Tuning a Minibinder Against Ribonuclease P Protein

The target was the ribonuclease P protein component from Thermodesulfobacteriota: MSRLSEQNEKPFRASHPCQPEKEGPLAAYRLDQRFRPCERLRRRREFDRVYQKGRRLYLPYLKVLLLPNDLGYARLGLSVSRKFGKAVKRNRAKRILREIFRRHKELFPASHDVVLAPRTEILNKRQEEILADLQKLFEKYEKNRSHTHKTL

The starting design was a helical minibinder of 93 residues: MNEFYDKSLELLKEFAEKKGVELDIDFVKELLEYTLEEFEEEMGDNGDLVDFLDWVQDMLLDYYEPTPENEALSQILIEVMDYVEDEEEAEAQ

Co-folded model of the target and the binder:
């Protein structure tokens, strides 16, 4: 009997693809506003690929890296190092960025791996300000990407 | 058992007791075990205890519902991380 090997599987990602809930109004609400396991970048290899090949965009308080993927949805990785500050501040920054992604997935370029690397100044920004800045940044990115691909 | 696992479990129990918070020990052990597997694969010899605890916090917040119990555990993790960071600063001086 192999209790430990059966219990060592990761219950939230074992063998299933990214699957939204499919029933009722609560399912639609949860689908639109959840940060699902398949939407997360966690592996070093995934981050390295984005850092090596991704497009870098900048706000005064946030570096944004974007790399196309073939998944049909955006994935989010957060890069908040010890240089950012103490654990309480790092946790606040991570929660701010997770919330923005969960509530505003449509803002992020579809079929992209997105890495967000904030500076401590993000803690002094209102969520509405961050959303407006990201909207402008992503709209410019999408417009420039469309023109470049069409001419080539 | 791994040094990061053992030390993390010890500190989490200690800080929970000081705050009067009852931990689900079986869940905490499961969380630490899953995190350690990924941490060792991805970090090898390049991470320290604070890095490991950061990964535990990320695992908790990314994969589990924000129940009152999980939010309490998250706060304890933050306090443990700040404590370890403060000890490291004191030793450097």
């Amino acid at each position: 009997m192999s209790r430990l090997s059966e219990q060592n599987e990761k219950p939230f990602r074992a063998s299933h693809p990214c699957q939204p809930e499919k029933e009722g109004p609560l399912a639609a609400y949860r689908l639109d506003q959840r940060f699902r396991p398949c939407e997360r970048l966690r592996r070093r290899r995934e981050f390295d690929r984005v850092y090596q090949k991704g497009r870098r965009l900048y706000l005064p308080y946030l570096k944004v890296l974007l790399l196309p993927n073939d998944l049909g949805y955006a994935r989010l990785g957060l890069s908040v190092s010890r240089k950012f500050g103490k654990a309480v501040k790092r946790n606040r920054a991570k929660r701010i960025l997770r919330e923005i992604f969960r509530r505003h997935k449509e803002l992020f370029p579809a079929s992209h791996d997105v890495v967000l690397a904030p500076r401590t100044e993000i803690l002094n920004k209102r969520q509405e300000e961050i959303l407006a800045d990201l909207q402008k940044l992503f709209e410019k990115y999408e417009k420039n990407r469309s023109h470049t691909h069409k001419t080539l | 058992m791994n040094e990061f696992y053992d030390k993390s479990l010890e500190l989490l129990k200690e800080f929970a007791e000081k705050k009067g918070v009852e931990l689900d020990i079986d869940f905490v052990k499961e969380l630490l075990e899953y995190t350690l597997e990924e941490f060792e694969e991805e970090m090898g010899d390049n991470g320290d205890l604070v890095d490991f605890l950061d990964w535990v916090q990320d695992m908790l917040l990314d994969y589990y519902e924000p129940t009152p119990e999980n939010e309490a555990l998250s706060q304890i993790l933050i306090e443990v991380m700040d404590y370890v960071e403060d000890e490291e600063e004191a030793e450097a001086q």

The target site was rich in positive charge. Binder helix 2 lay against the target's R42, R43 and R44, while helices 3 and 4 met its R40, R82 and the stretch from K86 to R98. All structures and binding outcomes here were predicted by computer, not measured. Each variant carried replacements in the binder and was compared with the parent, the best design up to that point.

The first variant combined E38→R in helix 2, V50→L in helix 3 and D86→T in helix 4, and it ranked lower. The binder gave up salt bridges to the target's R42 and K86, while L50 still rested on target R82. Removing acids opposite a basic surface was a plausible cause, although no replacement was tested alone.

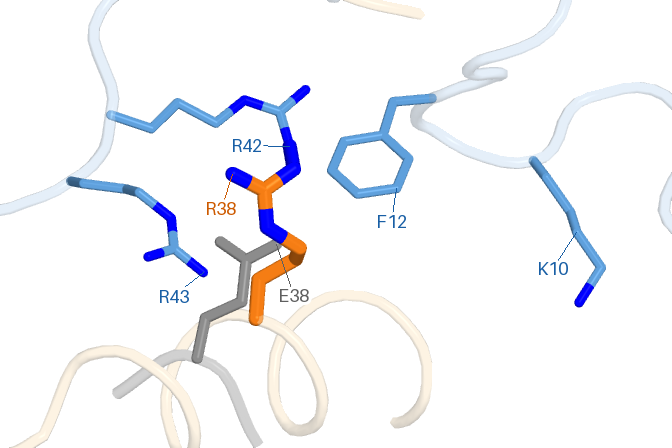
E38→R near target K10, F12, R42 and R43, with the old side chain gray, the new one orange and target residues blue. In every panel, a dashed line is a polar contact in that particular model; the description keeps to bonds found in a majority of the models.

With E42→L in helix 2, predicted binding was reduced. The glutamate had formed a salt bridge with target R43 and hydrogen bonds with R44. Leucine lay against target R42 and R43 in a shifted pose, but this packing apparently could not make up for the polar bonds.

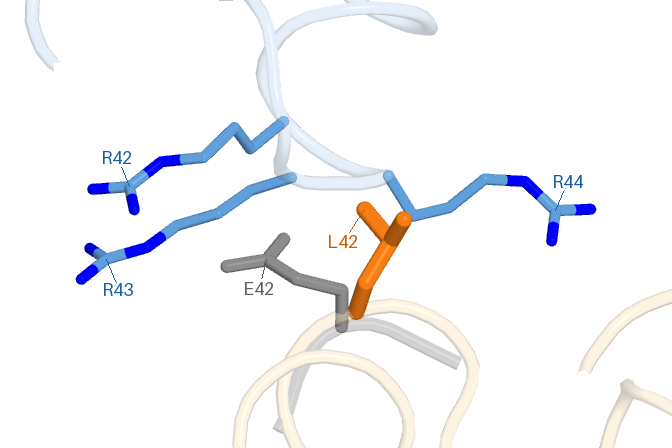
E42→L beside target R42, R43 and R44, with the old binder laid onto the new pose.

Pairing D58→Q in helix 3 with I78→V in helix 4 weakened the modelled interaction. D58 had bridged target K94 and R98, which the neutral glutamine only grazed. The smaller valine stayed against target V88 and N91 but no longer reached A87.

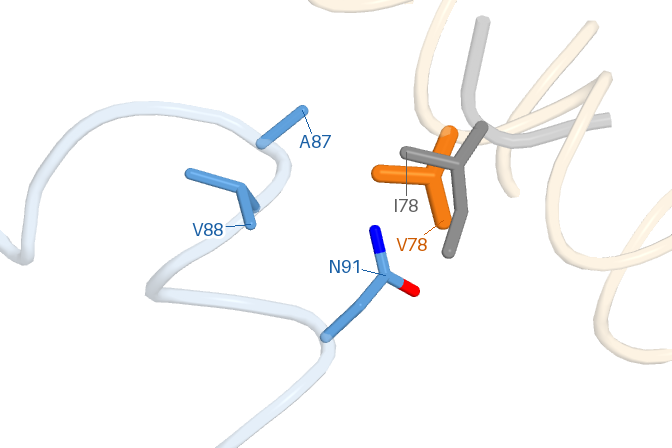
I78→V beside target A87, V88 and N91.

A variant with Y34→F in helix 2 and E71→D and M81→Q in helix 4 ranked worse. F34 lost the tyrosine's contact with target P11, and D71, shorter than glutamate, lost the salt bridge to target R95. Q81 still touched target A87. Either loss may have contributed.

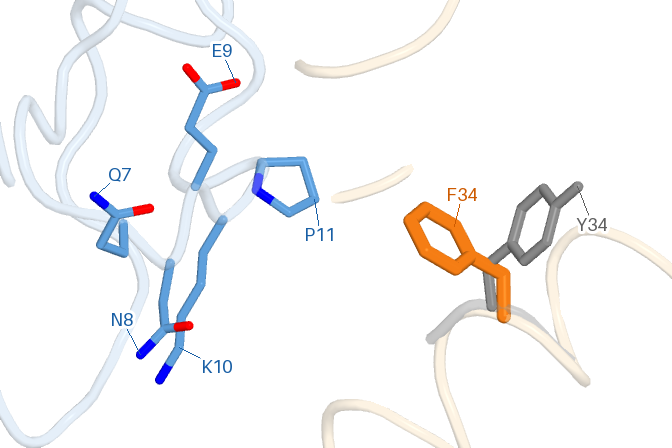
Y34→F near target Q7 through P11.

D58→L, made alone, greatly reduced predicted binding. Leucine rested on target R40 but could not pair with K94 or R98. The pose moved, and the binder's D54 also lost its bridge to target R90. The acid at 58 thus seemed to help hold helix 3 in place.

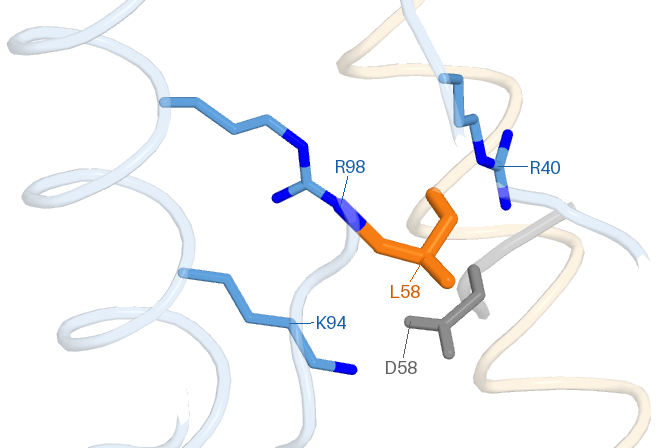
D58→L among target R40, K94 and R98.

Y34→L, L61→Y in helix 3 and E65→Q in the following loop left predicted binding essentially unchanged. L34 kept the contact with target P11, and Y61 lay on target R95 and R98 as leucine had. Position 65 had no lasting partner before or after. The starting design remained the parent.

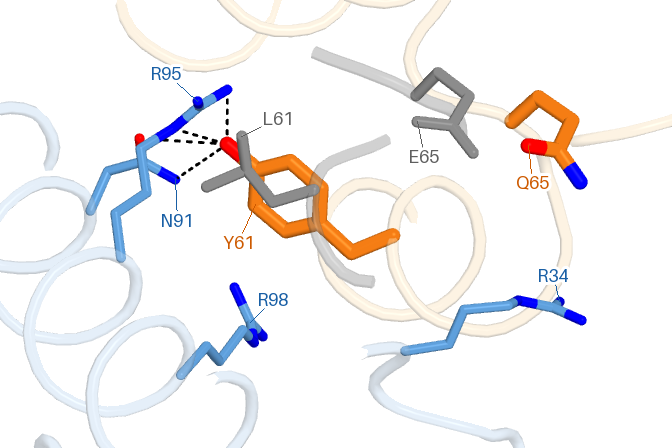
L61→Y and E65→Q with target R34, N91, R95 and R98.

D82→E in helix 4 improved predicted binding. Aspartate had hydrogen-bonded to the backbone of target A87. Glutamate, one methylene longer, bonded to the backbones of both A87 and V88 and packed along K86 through V88. The binder's E85 also gained bonds to target R82 and A87. The extra reach probably seated the carboxylate better against the backbone amides, and this variant became the parent.

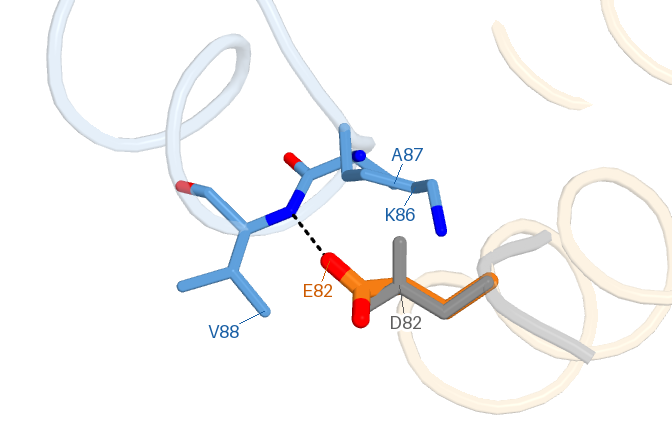
D82→E against target K86, A87 and V88.

Next came E42→D and M43→E in helix 2, with M59→R in helix 3, and the variant ranked higher. D42 kept a hydrogen bond to the backbone of target R44 and formed a salt bridge with R43. Neither methionine had held a steady contact, but E43 now paired with target R44, while R59 sat near the like charge of target R42. The added salt bridges may have outweighed that repulsion. All three replacements were carried forward.

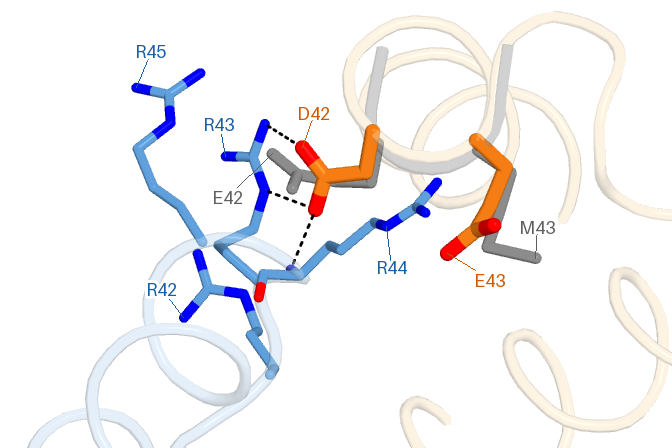
E42→D and M43→E beside target R42 through R45.

With Y34→I and I78→V, the modelled interaction grew stronger. In a shifted pose, I34 packed on target P25, whereas tyrosine had touched P11, and V78 kept the contacts with target A87, V88 and N91. The binder's R59 now lay along target R42 and hydrogen-bonded to its backbone. Both replacements entered the parent. Valine had earlier appeared in a lower-ranking variant, so its own contribution remained uncertain.

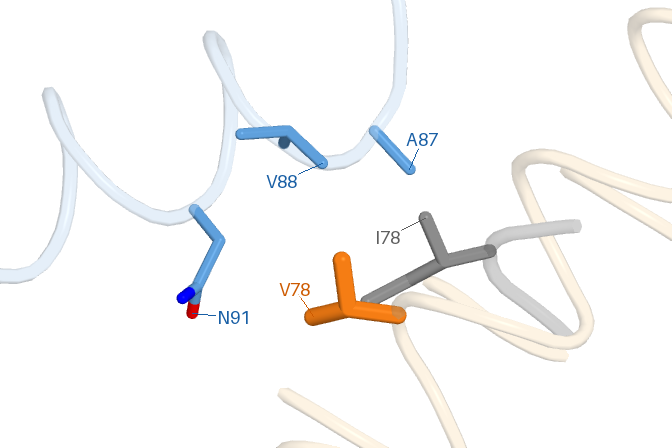
I78→V with target A87, V88 and N91.

The combination of E37→G in helix 2 and D58→A ranked far lower. Glycine gave up the packing on target P25 and may have loosened the helix, while alanine removed the bridges to target K94 and R98. The pose changed, and the binder's E38 lost contacts with target R42 and R43. The result agreed with the earlier losses of charge at 58.

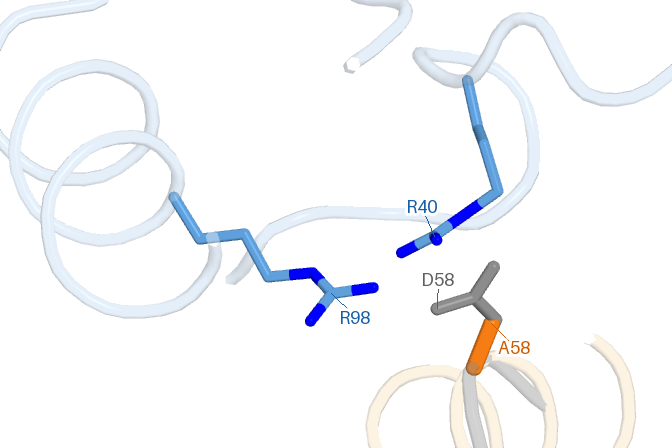
D58→A near target R40 and R98, with the old binder laid onto the new pose.

I34→Y and E82→D restored two starting residues, and predicted binding fell. Tyrosine found no steady partner in place of target P25. Aspartate held target A87 but let go of K86 and V88, reversing the contacts gained with glutamate.

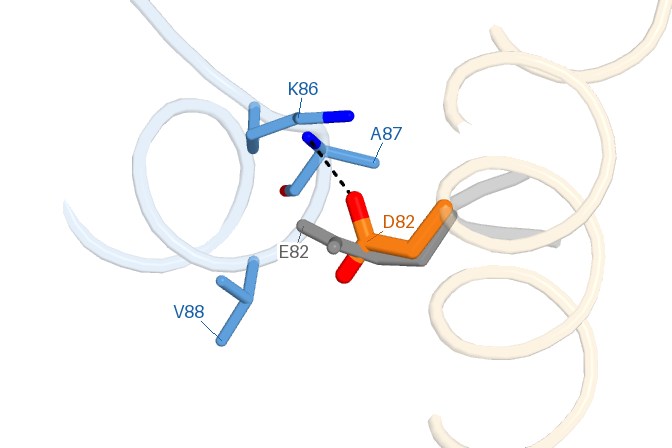
E82→D beside target K86, A87 and V88.

V50→E made the modelled interaction much weaker. Glutamate still lay on target R82, as valine had, and added salt bridges to R82 and R90. However, the binder's E85 lost its bridge to target R82, and E38 lost its bridge to R43. The new acid may have competed for arginines that were already paired, although the contacts did not fully explain so large a drop.

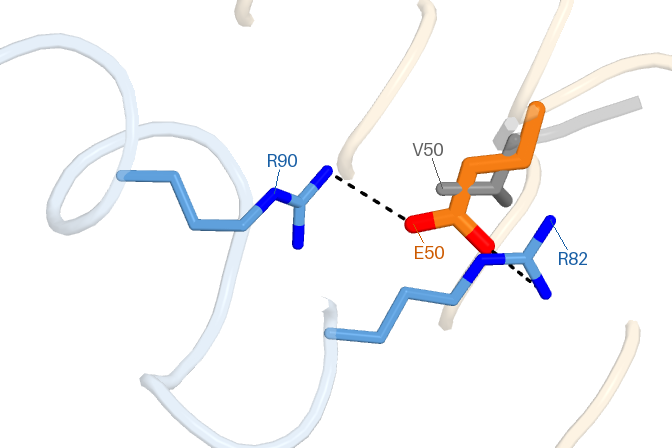
V50→E beside target R82 and R90.

A variant carrying D42→W, V50→W and, at the end of helix 3, Y63→L ranked far worse. The tryptophans packed against the target, W42 on R43, R44 and F47 and W50 on R82 and R90, but the bridge from 42 to target R43 was gone. Y63 had lain on target L26, P37 and R42 and made a backbone hydrogen bond with F35, whereas leucine made only glancing contacts. The pose shifted, and the loss could not be assigned to one replacement.

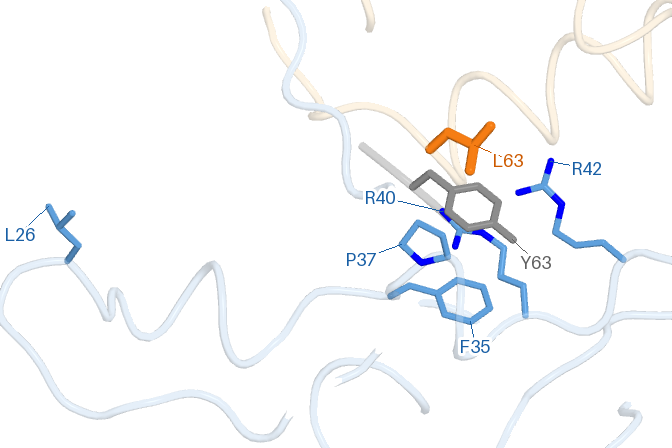
Y63→L with target L26, F35, P37, R40 and R42.

Predicted binding dropped sharply with V50→A. Alanine scarcely reached target R82, the binder moved, and its E38 lost contacts with target R42 and R43. Since smaller, larger and charged residues had all appeared in lower-ranking variants, valine probably offered a close fit against the arginine's hydrocarbon stem.

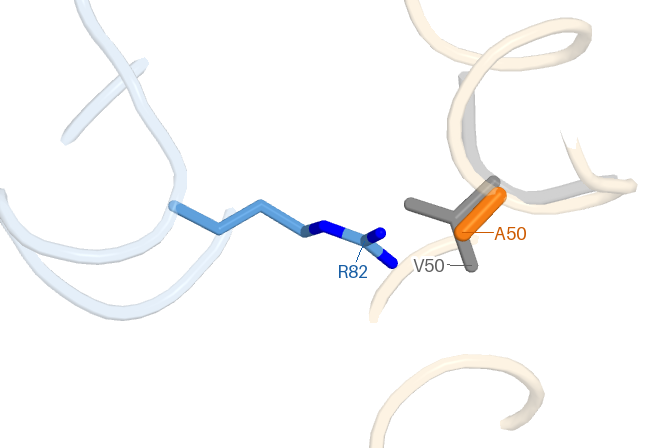
V50→A near target R82, with the old binder laid onto the new pose.

E41→M in helix 2, Y63→A and E85→Q in helix 4 together ranked much lower. Methionine lost the salt bridge to target R43, and alanine lost the tyrosine's broad packing. E85 had bridged target R82 and R90 and bonded to the A87 backbone, but glutamine made only a hydrogen bond to R90. The pose shifted as all three helices lost contacts.

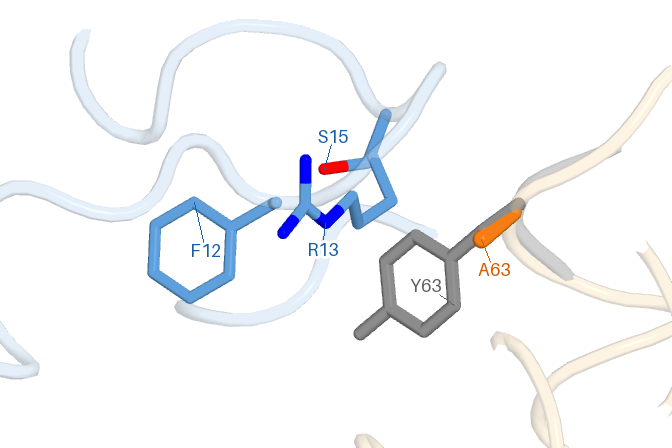
Y63→A near target F12, R13 and S15, with the old binder laid onto the new pose.

After D51→E in helix 3, the ranking was about the same, and the parent was retained. The pose moved and the salt bridge to target R82 disappeared. That bridge may have been dispensable because other binder acids also served this arginine.

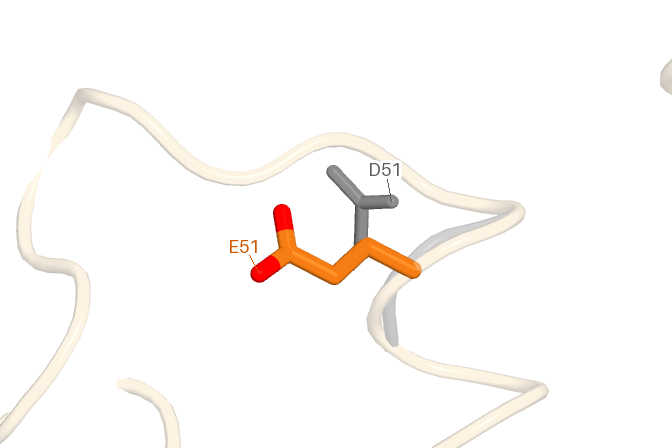
D51→E, with the old binder laid onto the new pose and no target residue close enough to be drawn.

D62→E in helix 3 reduced predicted binding. Glutamate preserved the bridges to target R40 and R98 and added packing on F35 and R98. Yet the pose shifted, separating binder E38 from target R43 and breaking the bond from binder R59 to the target R42 backbone. The longer side chain seemed to gain local contact at the expense of the wider fit.

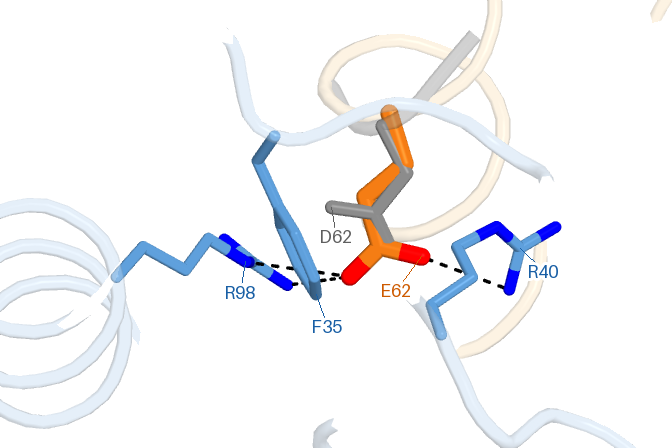
D62→E among target F35, R40 and R98.

The best design carried Y34→I, E42→D, M43→E, M59→R, I78→V and D82→E. It ranked far higher than the start and had a confidently predicted interface.

Its sequence was: MNEFYDKSLELLKEFAEKKGVELDIDFVKELLEITLEEFEEDEGDNGDLVDFLDWVQDRLLDYYEPTPENEALSQILVEVMEYVEDEEEAEAQ

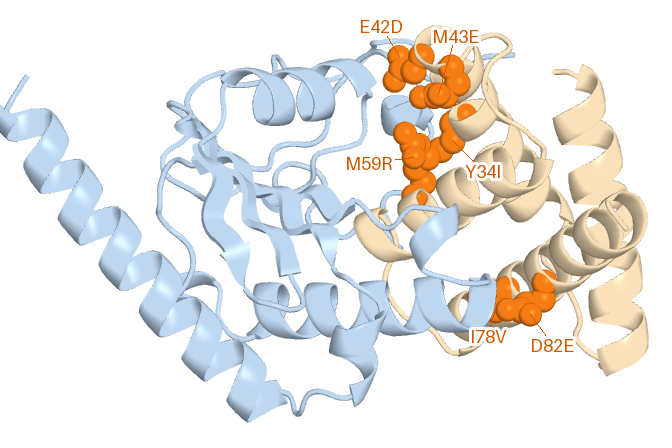
The final complex, with the target pale blue, the binder pale orange and side chains that differ from the start as orange spheres.

Against this target, the predictions favored well-placed acids on three helices. Binder E38, E41 and D42 met target R42 through R44, binder D54, D58 and D62 met target R40, R90, K94 and R98, and binder E85 bridged target R82 and R90. Single replacements gave the clearest support for acids at 42 and 58. Length mattered too: glutamate was preferred at 82, where it reached the backbone of target A87 and V88, but aspartate at 62.

Among the charges, the predictions favored a compact valine at 50 and, on evidence from combined replacements, isoleucine at 34 and tyrosine at 63. Binder positions 51, 61 and 65 appeared more tolerant. The changes to avoid were neutralizing D58, making 42 hydrophobic, shrinking or charging V50, and probably trimming Y63. Even on so basic a surface, an added salt bridge did not guarantee stronger predicted binding.